# Swapping side chains in an antibody designed against ClgR

The target was the transcriptional regulator ClgR from Mycobacterium tuberculosis: MAALVREVVGDVLRGARMSQGRTLREVSDSARVSLGYLSEIERGRKEPSSELLSAICTALQLPLSVVLIDAGERMARQERLARATPAGRATGATIDASTKVVIAPVVSLAVA

The starting binder was an antibody Fv: VH: QVQLVQSGAEVKKPGASVKVSCKASGYTFTNHAIHWVRQAPGQGLEWMGRIIVRKGSTKYAPRLQDRVTMTRDTSTSTVYMELSSLRSEDTAVYYCARNDYWKLHYWGQGTTVTVSS VL: DVVMTQSPLSLPVTLGQPASISCKSSQSLDEEDDDITLNWFQQRPGQSPRRLIYEVSKRTSGVPDRFSGSGSGTDFTLKISRVEAEDVGVYYCMQGDVSSFTFGQGTRLEIK

A model of the two together, with the target as the first chain:
């Protein structure tokens, strides 16, 4: 089952912010959005407009193209795993944004 | 691949300062904060502080904030931790660790600092 | 300040048997306006710590599936389903937001 675009994009933005060591308040102030709205975007509960997404990327000093490429790569990886390992496989896989490697789990393909 | 390579062991007298380096490679240096964690002999891990590499801004553990300074040099992809007014209880292994999605996934090899008279 | 309390502090285990380590926080880690979560680290003798588990239950890439994490609120658990000789070391829980961290005291796992 493919994740929603807003969920993948939200996770990419959250990962970038957290990796940089910046708080929700710091980035929301810089992007001129409410803390609650940025939180919902990161959680995949809201889809930002193109303008808002650009503002958040500017606040993170991160090109929007990099965000979209990362999101696309994550979705492509999930699509390959879903096609290769239908339900019922004994080994599980978990995508870990920090590794970039699909691990071969005991029961299925794993992504860490 | 991500690597954090730290400077070599140091022996210091009480009252001196030590500056430990942590050279990063295998990733975009400014995209990740760097944390410092130390471990006294036979003791657990103690968080010392972190530097937001992109901005150069820092936050330090309250117990150490008067004595610790963290800096970075983006041209050499290196972070520095300086601890001043050394005491014998500062004897420890000092680690740098890269901040990933919330967690310290990648760690340096550690730098032993010994403070003895 | 959040205090993290691990138990037991020493854990002798027979090879092949399960092990369980508890970590309790002085404050709930379910706060939504901070990016607070719980992580587990392993430090083998003579080595740097390595991350085992992040976001309570997610395994880092390359960590065997015999390691699992669970919990919520103030109570968290790391389990090893079958202890192997390579699992000897000290295990730390850690909580934190993007700006600061707190470690538990550590649990020394030994083969008896």
């Amino acid at each position: 089952m493919a994740a929603l675009v807003r969920e993948v994009v939200g996770d990419v933005l959250r990962g970038a912010r957290m990796s940089q060591g910046r708080t929700l308040r710091e980035v929301s102030d810089s992007a001129r959005v409410s803390l609650g709205y940025l939180s919902e975007i990161e959680r995949g509960r809201k889809e930002p407009s193109s303008e808002l997404l650009s503002a958040i990327c500017t606040a993170l000093q991160l090109p929007l193209s990099v965000v979209l490429i990362d999101a696309g790569e994550r979705m492509a990886r999930q699509e390959r795993l879903a096609r290769a390992t239908p339900a019922g496989r004994a080994t599980g896989a978990t995508i870990d944004a920090s590794t970039k490697v699909v691990i071969a789990p005991v029961v299925s393909l794993a992504v860490a | 691949q991500v690597q954090l390579v730290q400077s070599g062991a140091e022996v210091k007298k009480p009252g001196a300062s030590v500056k430990v380096s942590c050279k990063a490679s295998g990733y975009t240096f400014t995209n990740h904060a760097i944390h410092w964690v130390r471990q006294a002999p036979g003791q657990g891990l103690e968080w010392m502080g972190r530097i937001i590499v992109r901005k150069g801004s820092t936050k330090y553990a309250p117990r150490l904030q008067d004595r610790v300074t963290m800096t970075r040099d983006t041209s050499t992809s290196t972070v520095y931790m300086e601890l001043s007014s050394l005491r014998s209880e500062d004897t420890a292994v000092y680690y740098c660790a890269r901040n990933d999605y919330w967690k310290l996934h990648y760690w340096g090899q550690g730098t032993t600092v010994t403070v003895s008279s | 300040d959040v205090v993290m309390t691990q138990s037991p502090l020493s854990l002798p285990v027979t090879l092949g048997q399960p092990a369980s380590i508890s970590c309790k926080s002085s404050q709930s880690l379910d706060e939504e306006d901070d990016d607070i979560t719980l992580n587990w680290f392993q430090q083998r003798p003579g080595q740097s710590p390595r991350r085992l588990i992040y976001e309570v239950s997610k395994r880092t890439s390359g960590v065997p599936d015999r390691f699992s994490g669970s919990g919520s609120g103030t109570d968290f658990t790391l389990k090893i389903s079958r202890v192997e000789a390579e699992d000897v070391g000290v295990y730390y829980c850690m909580q934190g937001d993007v700006s600061s961290f707190t470690f538990g005291q550590g649990t020394r796992l030994e083969i008896k």

Binder residues carry H: for the heavy chain or L: for the light chain, and target residues have no prefix. Numbering runs sequentially along each chain. All structures and outcomes here were predicted by computation, and none was measured.

The site centered on a helical stretch of ClgR bearing D11, R14, G15, R17, M18 and S19, followed by a loop through G21, R22 and T23, with Q61 nearby. The three heavy-chain binding loops (CDRs) met this surface, along with CDR-L1 and CDR-L3. Each variant was built on the running best, initially the starting design, and compared with it.

## H:Y101->R

H:Y101, in CDR-H3, hydrogen-bonded to D11 and R14, lay against D11 and G15, and bonded to S19 through its backbone. In the H:Y101->R variant, the predicted interaction with the target was greatly strengthened, and this became the running best.

The arginine formed a salt bridge with D11 and rested on G15 and M18. Pairing with the acid probably outweighed repulsion from nearby R14 and R74. The binder also shifted, adding a hydrogen bond from H:R54 to the Q61 backbone that may have helped.

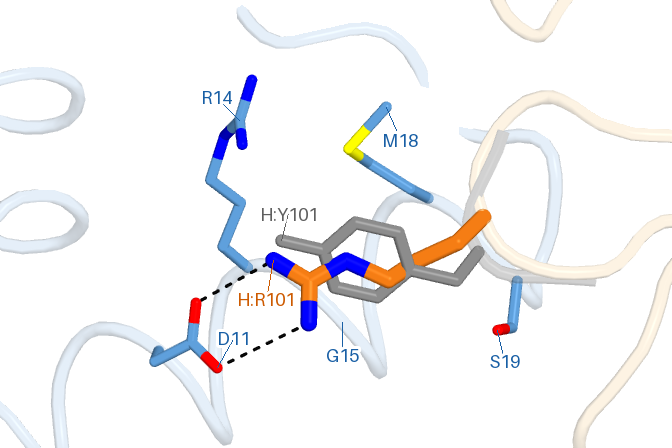
H:Y101->R is shown with the old side chain in gray, the new one in orange, and target residues D11, R14, G15, M18 and S19 in blue. The close-ups each come from a single predicted structure, whose polar contacts are dashed; some don't hold up in repeat predictions, and the text doesn't count them.

## H:R54->H, H:W102->I and H:Y106->W

H:R54, in CDR-H2, touched Q20 and Q61 and bonded to the Q61 backbone. H:W102, which had left M18, and H:Y106 had no stable target partners. The combination was likely a setback and was dropped.

The histidine still touched both glutamines and hydrogen-bonded to Q61, but the binder moved, and H:I52 and H:K55 lost their packing against R22. That loss may have mattered, though no single swap could be blamed.

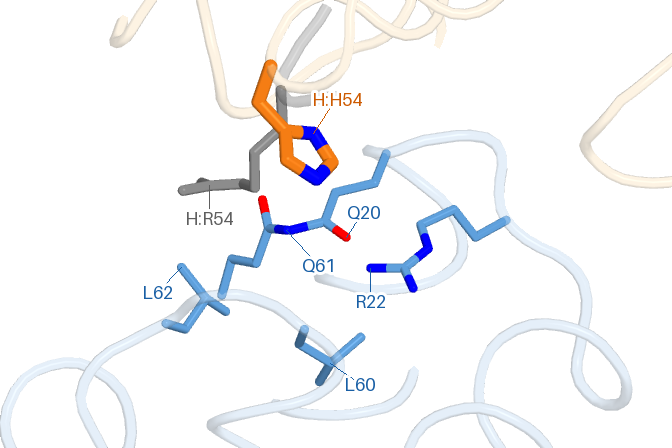
H:R54->H is shown beside target residues Q20, R22 and Q61.

## H:N99->D

H:N99, in CDR-H3, hydrogen-bonded to the backbone of M18 and S19. With H:N99->D, the binder was expected to bind far less tightly, so the asparagine stayed.

The variant could not be placed reliably on the target. Asparagine's amide can donate hydrogen bonds to backbone carbonyls, whereas charged aspartate cannot, so the swap plausibly removed an anchor.

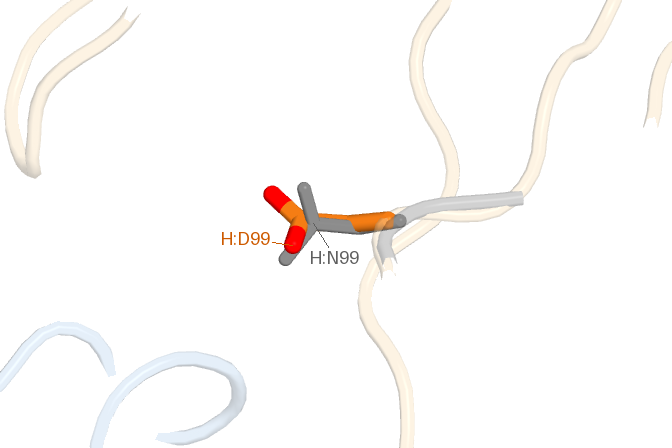
H:N99->D is shown with the previous binder overlaid on the new pose.

## H:R54->Y, H:K55->D and H:W102->N

Here three swaps were examined together. H:R54 contacted Q20 and Q61, H:K55 lay against the similarly charged R22, and H:W102 had no regular partner. Predicted binding was essentially unaffected, and the running best stood.

In a shifted pose, the tyrosine met R22 and Q61, while the other new residues found no lasting contact. H:Y27 and H:H32 reached the target's tail around leucine 109. Gains and losses may have canceled.

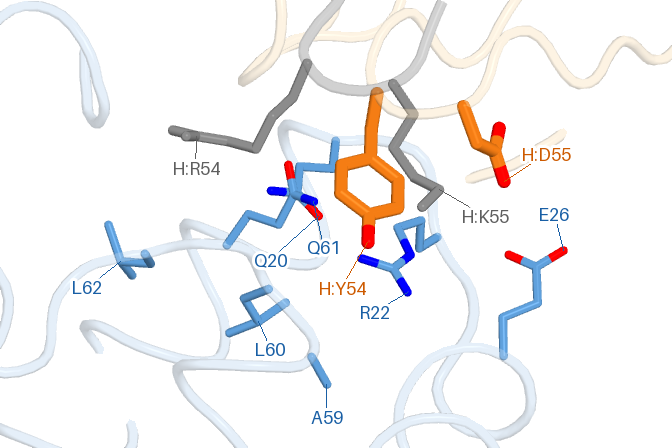
H:R54->Y and H:K55->D are shown near target residues Q20, R22, E26 and Q61.

## L:D34->A

L:D34, in CDR-L1, had no consistent target contact at this stage. With alanine there, computed binding deteriorated versus the running best, and the swap was discarded.

The alanine only grazed L24 of the target, and the binder shifted, bringing L:D33 against S39. These contacts did not explain the decline.

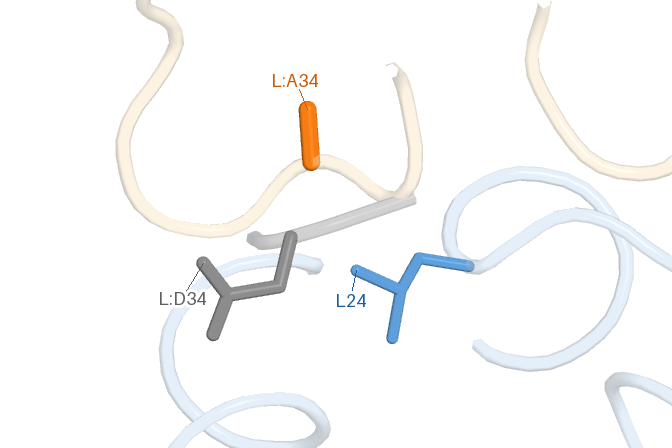
L:D34->A is shown by target residue L24, with the previous binder overlaid on the new pose.

## H:R101->H, H:W102->N and H:H105->D

H:R101 paired with D11 and touched G15 and M18, while H:W102 and H:H105 made no persistent contact. In this variant, the modelled interaction was weakened, and none of the swaps was kept.

The pose changed, with the histidine against G15 and M18 and the asparagine against M18. The D11 salt bridge was gone, a plausible cause because histidine is shorter and mostly neutral, although the other swaps may have contributed.

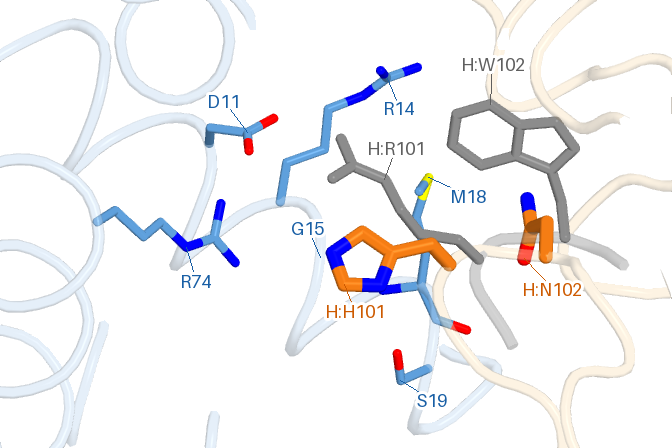
H:R101->H and H:W102->N are shown among target residues D11, R14, G15, M18, S19 and R74.

## H:W102->N

This variant changed only H:W102, still without a settled target contact. The swap was likely a wash and was not carried forward.

The asparagine found no stable partner either, though a shift brought H:H32 and H:R98 to T99. The large ring appeared dispensable, which suggested that the preceding decline owed more to H:R101->H or H:H105->D.

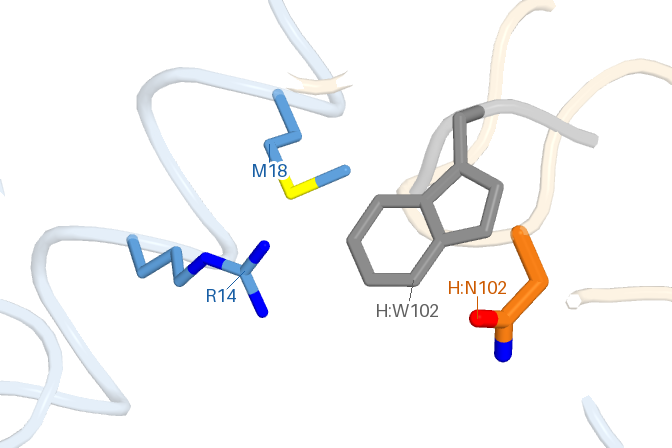
H:W102->N is shown near target residues R14 and M18.

## H:R54->L

H:R54 lay against Q20 and Q61 and hydrogen-bonded to the latter's backbone. With H:R54->L, the binder was expected to bind more tightly, and it became the running best.

Leucine gave up the hydrogen bond but nestled against Q20, R22 and Q61. A compact nonpolar group probably suited the carbon portions of those side chains while removing positive charge near R22. Histidine and tyrosine had brought no gain here, but both are rings and came with other swaps.

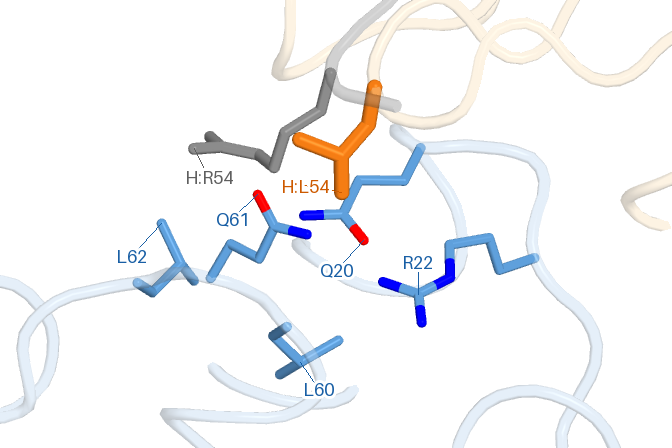
H:R54->L is shown beside target residues Q20, R22 and Q61.

## L:V98->L

Next came L:V98->L in CDR-L3, where valine sat against M18, G21, R22 and T23. Predicted binding was diminished by it, so valine remained.

Leucine touched the same residues, but the salt bridge from L:D35 to R14 disappeared, as did the contact between H:L54 and Q20. The larger side chain may have crowded a snug spot and disturbed other contacts.

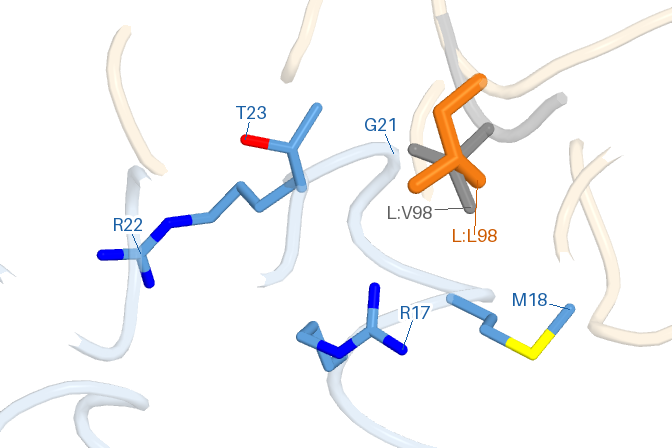
L:V98->L is shown with target residues R17, M18, G21, R22 and T23.

## H:K55->D

H:K55 held its positive charge close to that of R22. With aspartate in its place, computed binding held roughly steady versus the running best, which was retained.

The aspartate formed a salt bridge with R22, but H:R101 lost backbone-mediated hydrogen bonds with D11 and S19. Those losses may have offset the attractive new charge pair.

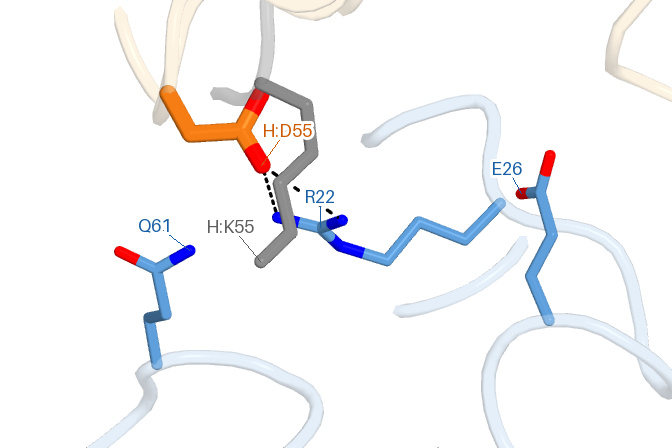
H:K55->D is shown near target residues R22, E26 and Q61.

## H:W102->V

In the running best, H:W102 now rested on V111 and A112 at the target's C-terminus. In the H:W102->V variant, the predicted interaction was largely preserved, and the swap was not adopted.

Valine kept the V111 contact, while H:H105 and H:Y106 reached A112, perhaps compensating for the missing ring.

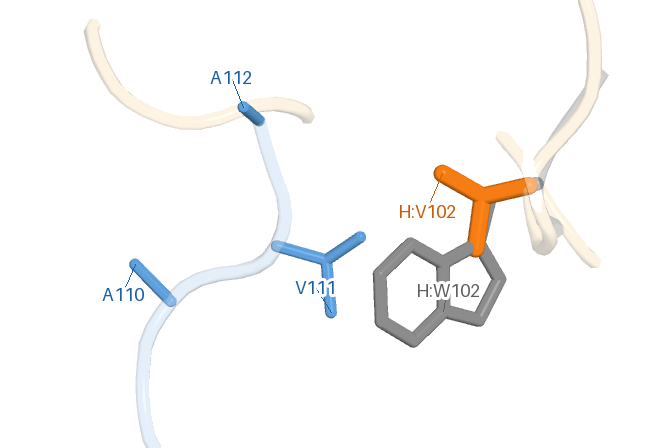
H:W102->V is shown beside target residues A110, V111 and A112.

## H:W102->F

The same tryptophan, lying on V111 and A112, was next exchanged for phenylalanine. This was predicted to be a wash, leaving the running best unchanged.

Phenylalanine had no lasting hold on the target, and L:E32 gained a salt bridge with R43. Packing against the tail seemed to be worth little.

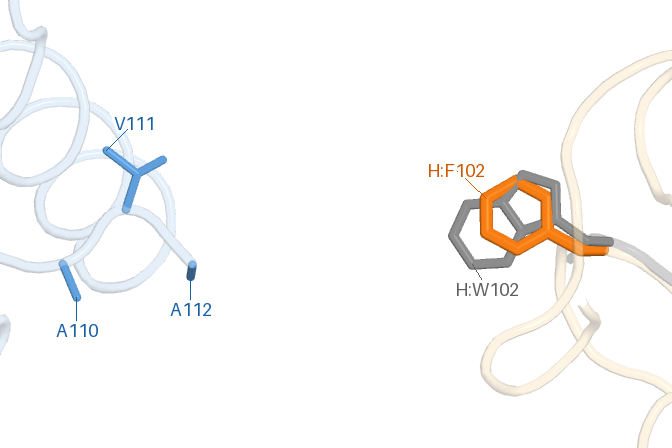
H:W102->F is shown with target residues A110, V111 and A112.

## H:K55->S, H:W102->G and H:K103->S

H:K55 sat near R22, H:W102 touched V111 and A112, and H:K103 brushed M18. With these swaps, the binder was expected to bind slightly more tightly, and all three entered the running best.

Neither serine held a contact, the glycine just grazed M18, and H:N99 gained packing against S19. Shedding bulk and positive charge beside an arginine-rich surface may have helped, but the credit belonged to the set.

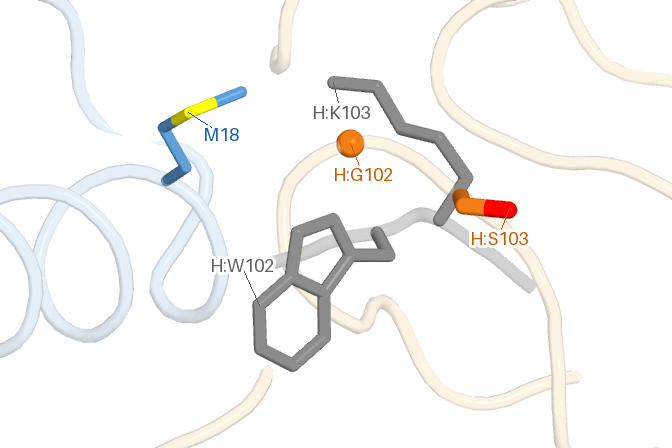
H:W102->G and H:K103->S are shown by target residue M18, with the previous binder overlaid on the new pose.

## L:D34->W

By now L:D34 lay against R43 in a salt bridge and bonded to R14 through its backbone. Modelled binding was about the same after L:D34->W, and the aspartate was kept.

Tryptophan made no stable contact, while L:D35 met M18 and approached the similarly charged E42. The contacts left unexplained why tryptophan was tolerated when alanine, in an earlier design, was not.

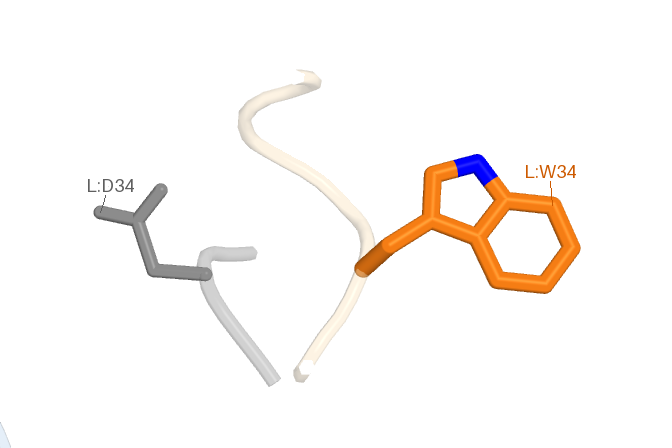
L:D34->W is shown with the previous binder overlaid on the new pose.

## The final design

The overall best carried H:R54->L, H:K55->S, H:Y101->R, H:W102->G and H:K103->S. It had a confidently modelled interface and was predicted to bind far better than the start.

Its sequence was: VH: QVQLVQSGAEVKKPGASVKVSCKASGYTFTNHAIHWVRQAPGQGLEWMGRIIVLSGSTKYAPRLQDRVTMTRDTSTSTVYMELSSLRSEDTAVYYCARNDRGSLHYWGQGTTVTVSS VL: DVVMTQSPLSLPVTLGQPASISCKSSQSLDEEDDDITLNWFQQRPGQSPRRLIYEVSKRTSGVPDRFSGSGSGTDFTLKISRVEAEDVGVYYCMQGDVSSFTFGQGTRLEIK

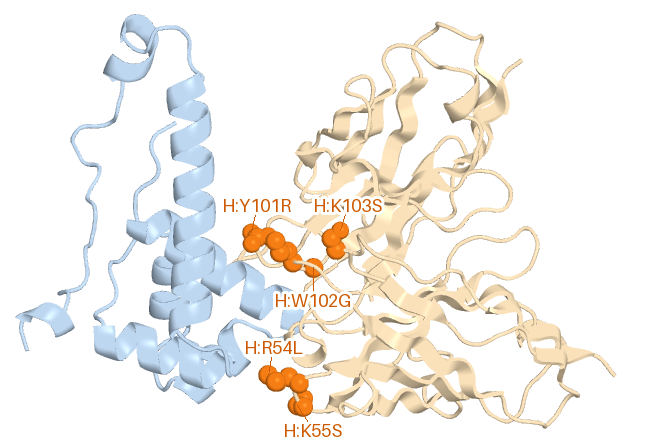
The final complex is shown with the target in pale blue, the binder in pale orange, and side chains that differ from the start as orange spheres.

## What ClgR wanted from a binder

The predictions favored a long, positive arginine at H:101 to reach D11, an asparagine at H:99 to bond with the M18 and S19 backbone, a nonpolar leucine at H:54 against Q61, and a small valine at L:98 against the loop. Around them, H:H32 and H:A33 held S19, H:I52 covered G21 and R22, and acidic L:D35 paired with R14 and R17, though these positions were never varied.

H:102 tolerated varied side chains, and small neutral residues at H:55, H:102 and H:103 were slightly favored together. The predictions argued most strongly against aspartate at H:99, and also against the bulkier leucine at L:98 and alanine at L:34. A new salt bridge was not enough by itself, and had to be weighed against what changed elsewhere in the interface.